The target is the GGDEF domain-containing protein from Marinobacter, and the binder is an antibody Fv (VH and VL), with each chain numbered sequentially.

Target sequence: MSVIAIDFDHFKAVNDTHGHNVGDPVLVEVASVFRQFSRDRDLVARFGGEEFVILLPGADLAEAFGCAERIRNAVEAMIIDGGDGLAVQVTVSVGVAEVNPLLESVEGAVKRADRSLYEAKAGGRNRVCGYDVPAGKALPT

Starting design: VH: QVQLVQSGAEVKKPGSSVKVSCKASGGSFRDSINSWVRQAPGQGLEWMGGIFPFSGNTNYAQKFQGRVTITADESTSTAYMELSSLRSEDTAVYYCARIEFGELPPGFWGQGTLVTVSS VL: DIQMTQSPSSLSASVGDRVTITCRASQSVYDDLNWYQQKPGKAPKLLIYAADNLESGVPSRFSGSGSGTDFTLTISSLQPEDFATYYCQQDDSQPLTFGQGTKVEIK

The two are predicted to dock like this:
Amino acid sequence: MSVIAIDFDHFKAVNDTHGHNVGDPVLVEVASVFRQFSRDRDLVARFGGEEFVILLPGADLAEAFGCAERIRNAVEAMIIDGGDGLAVQVTVSVGVAEVNPLLESVEGAVKRADRSLYEAKAGGRNRVCGYDVPAGKALPT
Amino acid sequence: QVQLVQSGAEVKKPGSSVKVSCKASGGSFRDSINSWVRQAPGQGLEWMGGIFPFSGNTNYAQKFQGRVTITADESTSTAYMELSSLRSEDTAVYYCARIEFGELPPGFWGQGTLVTVSS
Amino acid sequence: DIQMTQSPSSLSASVGDRVTITCRASQSVYDDLNWYQQKPGKAPKLLIYAADNLESGVPSRFSGSGSGTDFTLTISSLQPEDFATYYCQQDDSQPLTFGQGTKVEIK
């Protein structure tokens, strides 16, 4: 199982510039992309205003990273109709983690994905960061 | 409360290398981005790069790419910045700064380390 | 790289004066603009983050405003401890870049 944590880049600016009557539809349209790139058994959940989590049962880190990059690219390419001829573009920052069931719960992996999401935002946004399962902690030297 | 203590001032010859340490206390070293900023005498601030110890990933300003190496040692909560092929223009105060998880920008700074490059 | 240009490069003011410093980015940095204070021989101190948010422990006479490319730091009533150099800094994209600084001197 893997976890994808997603946050919208500069979403406050969309709301401040265009109002919530534009920002709310933008959230909805972009969230539909999360479903498009998800399988039927995947879980897409919203955590606060512009924060999303995707649970990927059976996916390893490489598969989750690939899914995250496809989502990021699709969102970057979107031109969203804001009404009255307004075109809105947004990006997302993404953190990815694979659950190690020997070392942690799903909640632990969500926290690691959140740390990778933080790294993506601090590194300039509009990117995917991932962190290998800490197998080195389980393998003594 | 976070404190950052840097290694002492150094005098170096052109062409040599310097390695400045930044020991952290308080907070989570692993979950905090360690960043490096320098200031030449009478000049402004210049970002050099940083490391996220959690992932081990580094980012460097293109100006320093190939000359700077930033590392982190979790066992000692210490970050290091090494600058090679030193020139007189590298004479500066070198600061480490720390970004706590969930916060931007860096709110905690080391005291600075003067590196003087002279023949 | 995003260039940050501050104005003025220096100013002289008296205690009690209202001081305004501007910062212009070469492209939009949204609200990813920070203000630092630096006194001689000291590390920079964060004052304002995300354009208009006051850092904990910073006096309320400091305020920030702006978005996109144009930003302002205001000191509503200058105090003796406010004589320092002020830097804007963007953290929208790497490399992180600073303005050239504004030195505020006592009149």
């Amino acid at each position: 199982m893997s976890v994808i944590a997603i946050d919208f880049d500069h979403f406050k600016a969309v709301n401040d510039t265009h109002g919530h009557n534009v920002g709310d539809p933008v959230l909805v349209e972009v969230a539909s992309v999360f479903r498009q790139f998800s399988r039927d058994r995947d879980l897409v959940a919203r955590f606060g205003g512009e924060e999303f989590v995707i649970l990927l049962p059976g996916a390893d880190l490489a598969e989750a990273f690939g899914c995250a990059e496809r989502i990021r690219n699709a969102v970057e390419a979107m031109i969203i109709d804001g009404g009255d001829g307004l075109a809105v573009q947004v990006t997302v920052s993404v953190g990815v983690a694979e659950v190690n069931p020997l070392l942690e719960s799903v909640e632990g992996a969500v926290k690691r994905a959140d740390r990778s999401l933080y790294e993506a935002k601090a590194g300039g946004r509009n990117r995917v960061c991932g962190y290998d399962v800490p197998a080195g902690k389980a393998l003594p030297t | 409360q976070v404190q950052l203590v840097q290694s002492g001032a150094e005098v170096k010859k052109p062409g040599s290398s310097v390695k400045v340490s930044c020991k952290a206390s308080g907070g989570s070293f692993r979950d905090s981005i360690n960043s490096w900023v320098r200031q030449a005498p009478g000049q402004g601030l210049e970002w050099m790069g940083g490391i996220f110890p959690f992932s081990g990933n580094t980012n460097y300003a293109q100006k320093f790419q190939g000359r700077v190496t930033i590392t982190a040692d979790e066992s000692t909560s210490t970050a290091y910045m090494e600058l090679s092929s030193l020139r007189s223009e590298d004479t500066a105060v070198y600061y480490c700064a720390r970004i706590e998880f969930g916060e931007l920008p860096p709110g905690f700074w080391g005291q600075g380390t003067l590196v003087t490059v002279s023949s | 790289d995003i260039q940050m240009t501050q104005s003025p490069s220096s100013l002289s003011a008296s205690v009690g004066d209202r001081v305004t410093i501007t910062c212009r980015a070469s492209q939009s940095v949204y609200d990813d603009l920070n203000w630092y204070q630096q006194k001689p021989g000291k590390a920079p101190k964060l004052l304002i983050y995300a354009a208009d948010n006051l850092e904990s422990g910073v006096p309320s006479r400091f305020s920030g405003s702006g978005s996109g490319t144009d930003f302002t730091l205001t000191i509503s009533s200058l105090q003796p401890e406010d004589f320092a150099t002020y830097y804007c800094q963007q953290d929208d994209s790497q490399p992180l870049t600073f303005g050239q600084g504004t030195k505020v001197e006592i009149k």

The structures and binding effects described here are computed, not measured, so experiments could give a different picture.

## VH F54Q + VH I99Y

For the VH F54Q + VH I99Y variant, we'd expect binding to be far weaker than the parent's, the parent here being the starting design. VH Phe54, in CDR-H2, lies against target Arg112, Arg115 and Tyr131. VH Ile99, in CDR-H3, makes a backbone hydrogen bond to target Tyr118. With Gln54 and Tyr99 in place, the model no longer settles on a reliable arrangement at either position. A likely reason is that glutamine lacks the aromatic ring that covers the two arginines and the tyrosine, although the share owed to Tyr99 cannot be separated. The parent is unchanged.

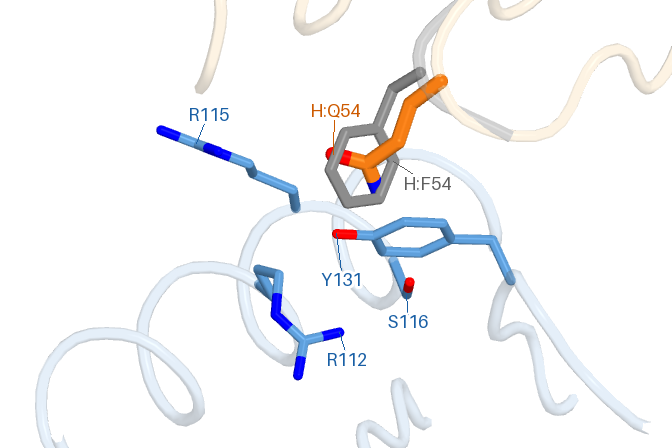
VH F54Q near target Arg112, Arg115, Ser116 and Tyr131, with the old side chain in gray, the new one in orange and the target's residues in blue. These views use one predicted model apiece and draw its polar contacts as dashes; the text follows the consensus of the predictions, so the two can differ.

## VH F101Y + VL Q94L

In the VH F101Y + VL Q94L variant, recognition of the target is predicted to be improved over the parent. VH Phe101, in CDR-H3, packs against target Asp114, Arg115 and Tyr118. Tyr101 stays against Arg115 and Tyr118 and adds a hydrogen bond to Asp114. In CDR-L3, VL Leu94 rests on target Gly123 just as Gln94 does, while the neighboring VL Asp91 gains a backbone hydrogen bond to target Arg125. The tyrosine hydroxyl probably helps, since it offers a polar group to an acidic residue while the ring is kept, but the two edits are not tested apart. Both are carried forward.

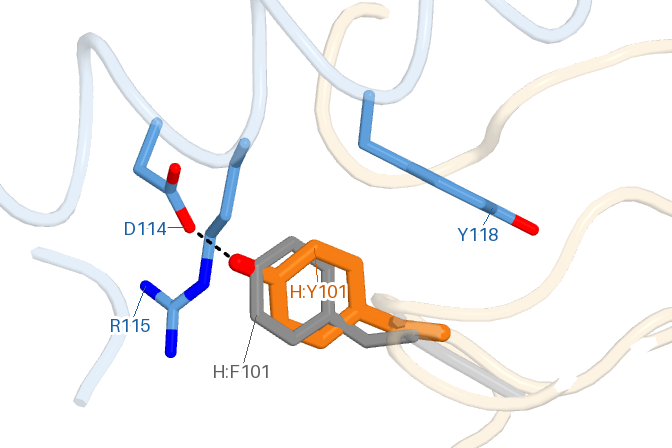
VH F101Y near target Asp114, Arg115 and Tyr118.

## VH I99T + VL L94Q

According to the structural model, VH I99T + VL L94Q increases binding to the target relative to the parent. VH Ile99 now makes only marginal contact with target Tyr118, and Thr99 does the same. VL Gln94, a return to the starting residue, still sits on target Gly123. The backbone hydrogen bond from VL Asp91 to target Arg125 disappears. Nothing in these contacts accounts for the gain, and it cannot be assigned to either edit. The new parent carries VH Thr99 and VL Gln94, along with VH Tyr101.

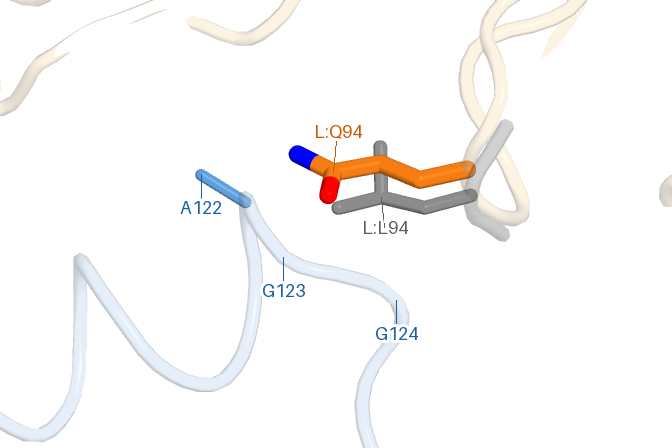
VL L94Q near target Ala122, Gly123 and Gly124.

## VH F52Y + VL Q94L

For the VH F52Y + VL Q94L variant, we'd expect binding to be stronger than the parent's. VH Phe52, in CDR-H2, packs against target Tyr118 and Glu119, and Tyr52 keeps both contacts. VL Leu94 returns, again resting on target Gly123. Elsewhere, VH Arg30 loses its hydrogen bond to target Tyr131. The listed contacts do not explain the improvement; one tentative inference is that a hydroxyl suits the polar surroundings of Glu119 better than a bare ring. Both edits are carried forward, so the parent now holds VH Tyr52, Thr99 and Tyr101 with VL Leu94.

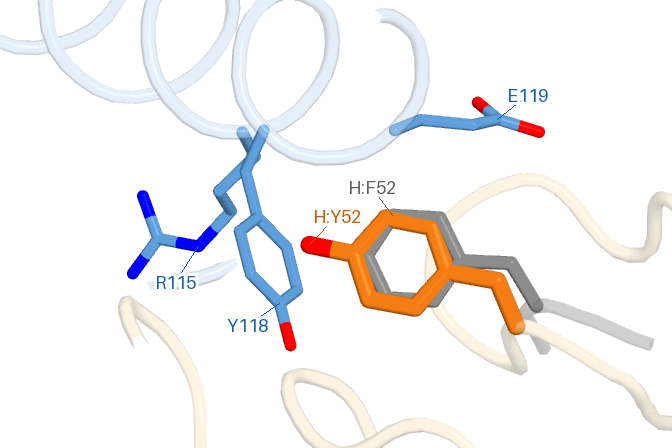
VH F52Y near target Arg115, Tyr118 and Glu119.

## VH E103Y + VL Y30Q

In the VH E103Y + VL Y30Q variant, recognition of the target is predicted to be far poorer than in the parent. VH Glu103, in CDR-H3, reaches target Tyr118 through a backbone hydrogen bond. VL Tyr30, in CDR-L1, covers target His10 and Ala13. Neither replacement is placed with any certainty. Because Glu103 contacts the target through its backbone, the bulk of a tyrosine there may disturb the loop rather than remove a side-chain contact. The loss of the aromatic ring at VL position 30 may matter as well. The parent stays as it was.

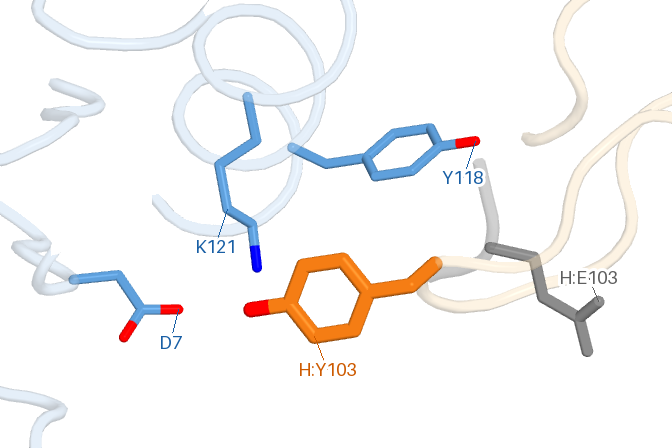
VH E103Y, laid onto the earlier design's pose, near target Asp7, Tyr118 and Lys121.

## VH S55G + VH E100M

According to the structural model, VH S55G + VH E100M sharply decreases binding to the target. In the parent, VH Ser55 in CDR-H2 hydrogen-bonds to target Glu119, and VH Glu100 in CDR-H3 makes a backbone hydrogen bond to target Tyr118. The variant's interface is not modelled reliably at either site. Glycine has no side chain with which to replace the serine's hydrogen bond, which plausibly contributes, but the effect of Met100 is not isolated. Neither edit is kept.

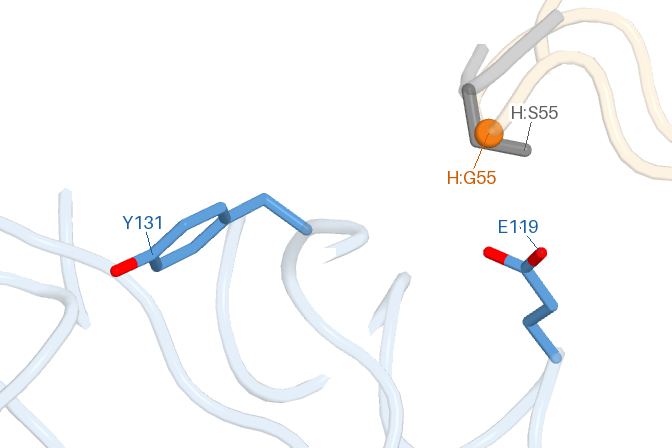
VH S55G near target Glu119 and Tyr131.

## VH Y52V + VL D32W

For the VH Y52V + VL D32W variant, we'd expect binding to be far weaker than the parent's. VH Tyr52 packs against target Tyr118 and Glu119, while VL Asp32, in CDR-L1, forms a salt bridge with target Arg125. Val52 and Trp32 both lack a dependable position in the model. The plainest inference is one of charge: tryptophan cannot replace an acid paired with an arginine. Valine also gives up the aromatic ring at position 52, and the two losses remain entangled. The parent is retained.

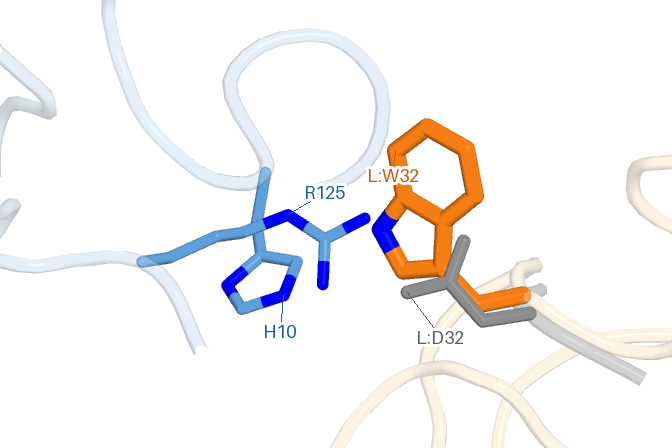
VL D32W near target His10 and Arg125.

## VH R30I + VH Y52F

In the VH R30I + VH Y52F variant, recognition of the target is predicted to be poorer than in the parent, though without the collapse in ranking seen in the preceding design. VH Arg30, in CDR-H1, packs on target Pro140, whereas Ile30 holds no steady contact with the target. Phe52, the starting residue, still packs against target Tyr118 and Glu119. The lost Arg30 contact is the only visible change, so it may underlie the decline, but removing the Tyr52 hydroxyl could also contribute. The parent keeps Arg30 and Tyr52.

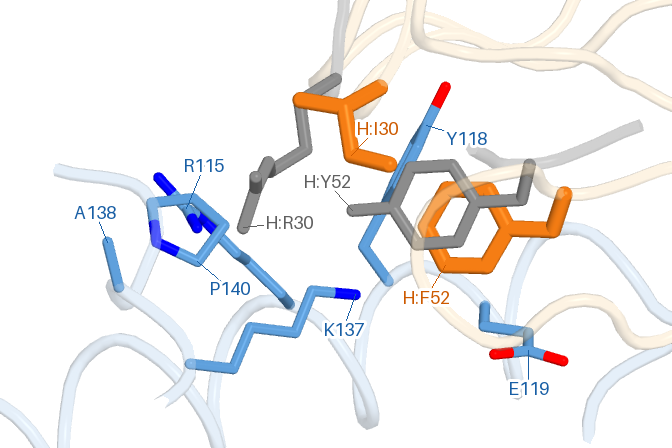
VH Y52F and VH R30I near target Arg115, Tyr118, Glu119, Lys137, Ala138 and Pro140.

## VL Y30K + VL D31W

According to the structural model, VL Y30K + VL D31W greatly decreases binding to the target. Both residues belong to CDR-L1. Tyr30 lies on target His10 and Ala13, and Asp31 comes only marginally near target Lys12. After the edits, neither side chain has a trustworthy pose. Charge offers a reasonable inference: the pair adds a lysine and removes an acid close to a basic target residue, Lys12. Which edit does more harm is unknown. The parent is unaltered.

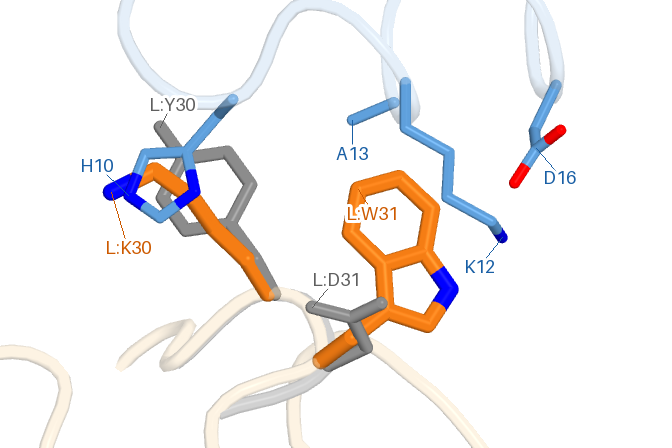
VL D31W and VL Y30K, laid onto the earlier design's pose, near target His10, Lys12, Ala13 and Asp16.

## VH N57R + VH E103G

For the VH N57R + VH E103G variant, we'd expect binding to be far weaker than the parent's. VH Asn57, in CDR-H2, packs on target Glu119 and hydrogen-bonds to it. Arg57 keeps the packing and exchanges the hydrogen bond for a salt bridge. At VH position 103, glycine loses the backbone hydrogen bond to target Tyr118 and keeps only a slight contact, and VH Arg30 no longer packs on target Pro140. Glycine's flexibility may loosen the loop that presents this hydrogen bond. Whatever the cause, the added salt bridge does not rescue the pair. Neither edit is adopted.

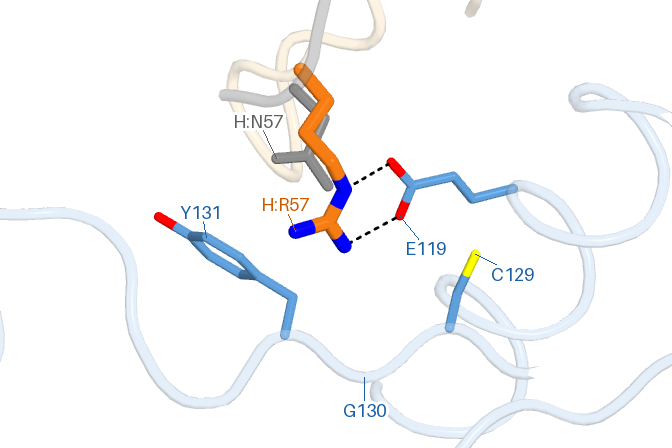
VH N57R near target Glu119, Cys129, Gly130 and Tyr131.

## VH Y52E + VH S55N

In the VH Y52E + VH S55N variant, recognition of the target is predicted to be far poorer than in the parent. Both positions, in CDR-H2, address target Glu119: Tyr52 packs on it and on target Tyr118, and Ser55 hydrogen-bonds to it. The model loses confidence in both once they are replaced. Glu52 would bring a negative charge towards Glu119, and this repulsion is a likely part of the problem. Asn55 remains polar but is larger than serine, and its own effect is not resolved. The parent stands.

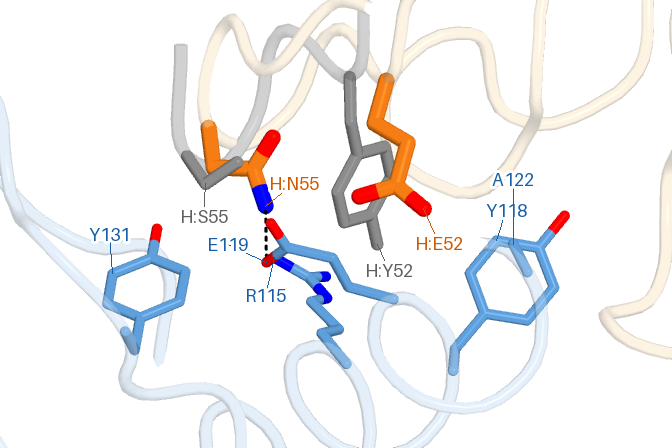
VH Y52E and VH S55N near target Arg115, Tyr118, Glu119, Ala122 and Tyr131.

## VL Y30T + VL D32Y

According to the structural model, VL Y30T + VL D32Y strongly decreases binding to the target. Thr30 still touches target His10 and Ala13. Tyr32 packs on target His10 and Arg125, but the salt bridge that Asp32 makes with Arg125 is gone. Two contacts appear elsewhere: a hydrogen bond from VH Arg30 to target Tyr131, and a salt bridge from VL Asp31 to target Lys12. They evidently do not compensate in the prediction, perhaps because Arg125 is left without its acidic partner at position 32. The parent is kept.

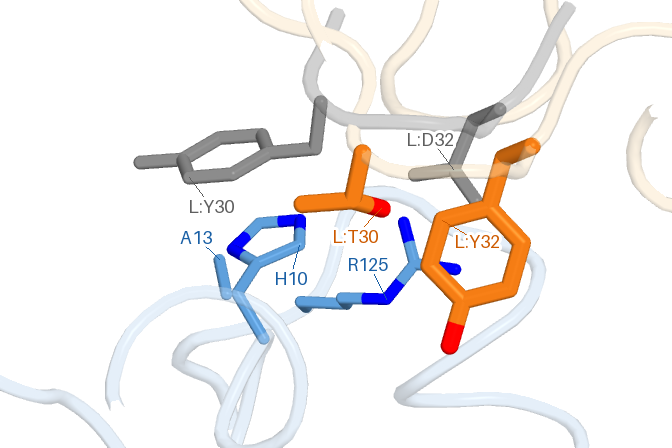
VL Y30T and VL D32Y near target His10, Ala13 and Arg125.

## VL D32P + VL S93Y

For the VL D32P + VL S93Y variant, we'd expect binding to be far weaker than the parent's. VL Asp32 again starts from its salt bridge with target Arg125, and VL Ser93, in CDR-L3, only grazes target Gly124. No reliable pose emerges for Pro32 or Tyr93. Proline carries no charge to offer Arg125, which is consistent with the loss, although the larger side chain at position 93 may also interfere. The parent is again unchanged.

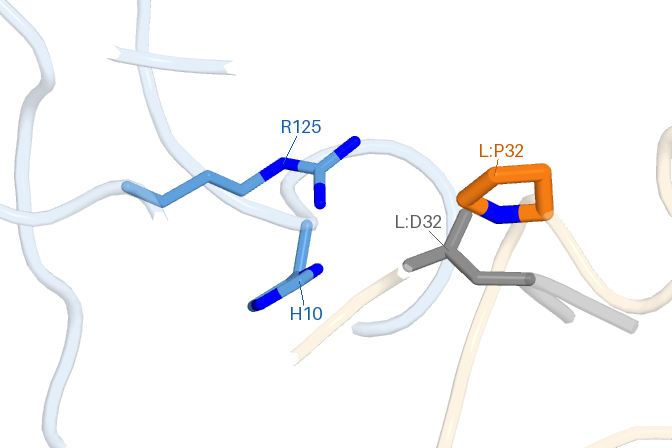
VL D32P near target His10 and Arg125.

## VL Y30Q + VL D92T

In the VL Y30Q + VL D92T variant, recognition of the target is predicted to be far poorer than in the parent. VL Asp92, in CDR-L3, hydrogen-bonds to target His10 and holds target Arg125 through both a salt bridge and a backbone hydrogen bond. Thr92 retains only faint contacts with His10, Gly124 and Arg125. Gln30 stays on His10 but leaves Ala13. New contacts from VH Ser55 to target Tyr131 and from VL Asp32 to His10 do not offset this. Losing the negative charge at position 92 is the likeliest cause, with the Gln30 edit as a possible contributor. Neither edit is carried forward.

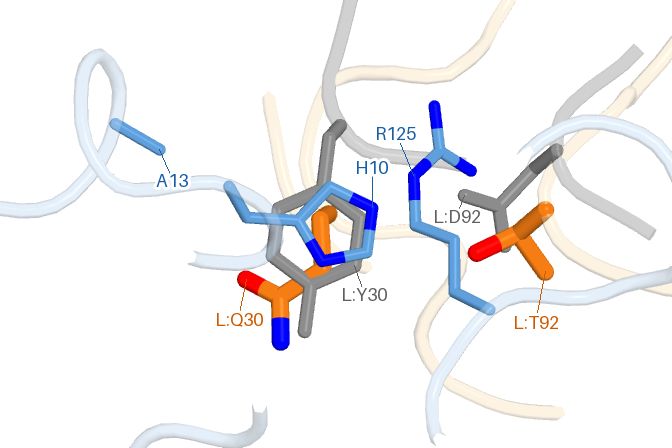
VL D92T and VL Y30Q near target His10, Ala13 and Arg125.

## VL Y30L + VL D92S

According to the structural model, VL Y30L + VL D92S markedly decreases binding to the target. Ser92 preserves the backbone hydrogen bond to target Arg125 but loses the salt bridge and the hydrogen bond to target His10. Leu30 remains on His10 without reaching Ala13. The surviving backbone contact suggests that the acidic side chain matters in its own right, though Leu30 confounds the comparison. The parent remains in place.

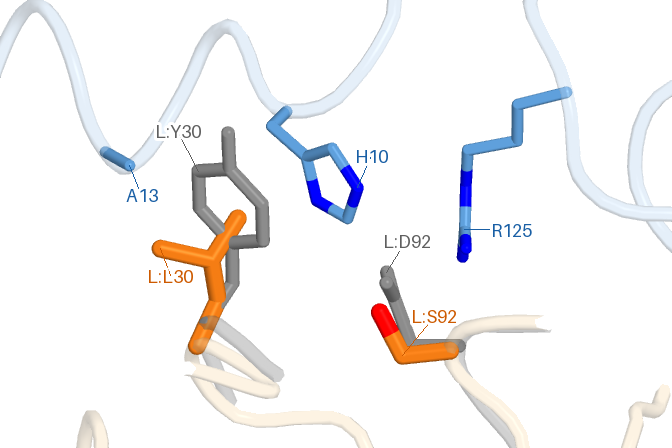
VL D92S and VL Y30L near target His10, Ala13 and Arg125.

## The final design and what this target favors

The best design overall is therefore the one reached with VH F52Y + VL Q94L. It differs from the starting design by VH F52Y, VH I99T, VH F101Y and VL Q94L, and its predicted binding is far stronger than the starting design's.

Final design: VH: QVQLVQSGAEVKKPGSSVKVSCKASGGSFRDSINSWVRQAPGQGLEWMGGIYPFSGNTNYAQKFQGRVTITADESTSTAYMELSSLRSEDTAVYYCARTEYGELPPGFWGQGTLVTVSS VL: DIQMTQSPSSLSASVGDRVTITCRASQSVYDDLNWYQQKPGKAPKLLIYAADNLESGVPSRFSGSGSGTDFTLTISSLQPEDFATYYCQQDDSLPLTFGQGTKVEIK

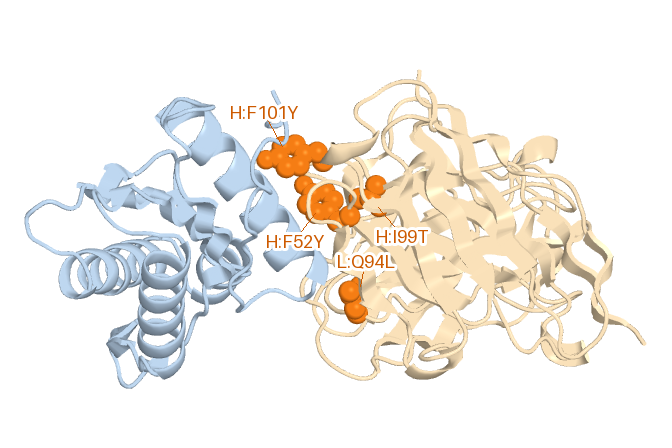
The whole final complex, with the target in pale blue, the binder in pale orange and the side chains that differ from the start as orange spheres.

The predictions favor a binder that meets this target's charged helical surface with matched charge and aromatic cover. On the VL side, acids at positions 32 and 92 face target Arg125, and every uncharged replacement tried there ranks far worse. Tyr30 covers target His10 and Ala13, and Gln, Lys, Thr and Leu all accompany large losses. Each of these edits came with a partner, so the individual contributions remain uncertain.

On the VH side, the predictions favor aromatic residues at positions 52, 54 and 101, with tyrosine preferred at 52 and 101. Small, polar Ser55 suits target Glu119, whereas a glutamate at position 52 is best avoided. Glu103 is best left alone, since its backbone contact with target Tyr118 fails with either Tyr or Gly. VH Asp31, never varied, pairs with target Arg115 and is sensibly kept.

Some positions stay open. Threonine is accepted at VH position 99, while tyrosine appears only in a poor pair. At VL position 94, both Gln and Leu occur in improved designs, so neither is clearly preferred. Finally, a new salt bridge is no guarantee of a gain: the one from VH Arg57 to target Glu119 arrives in a design predicted to bind far more weakly.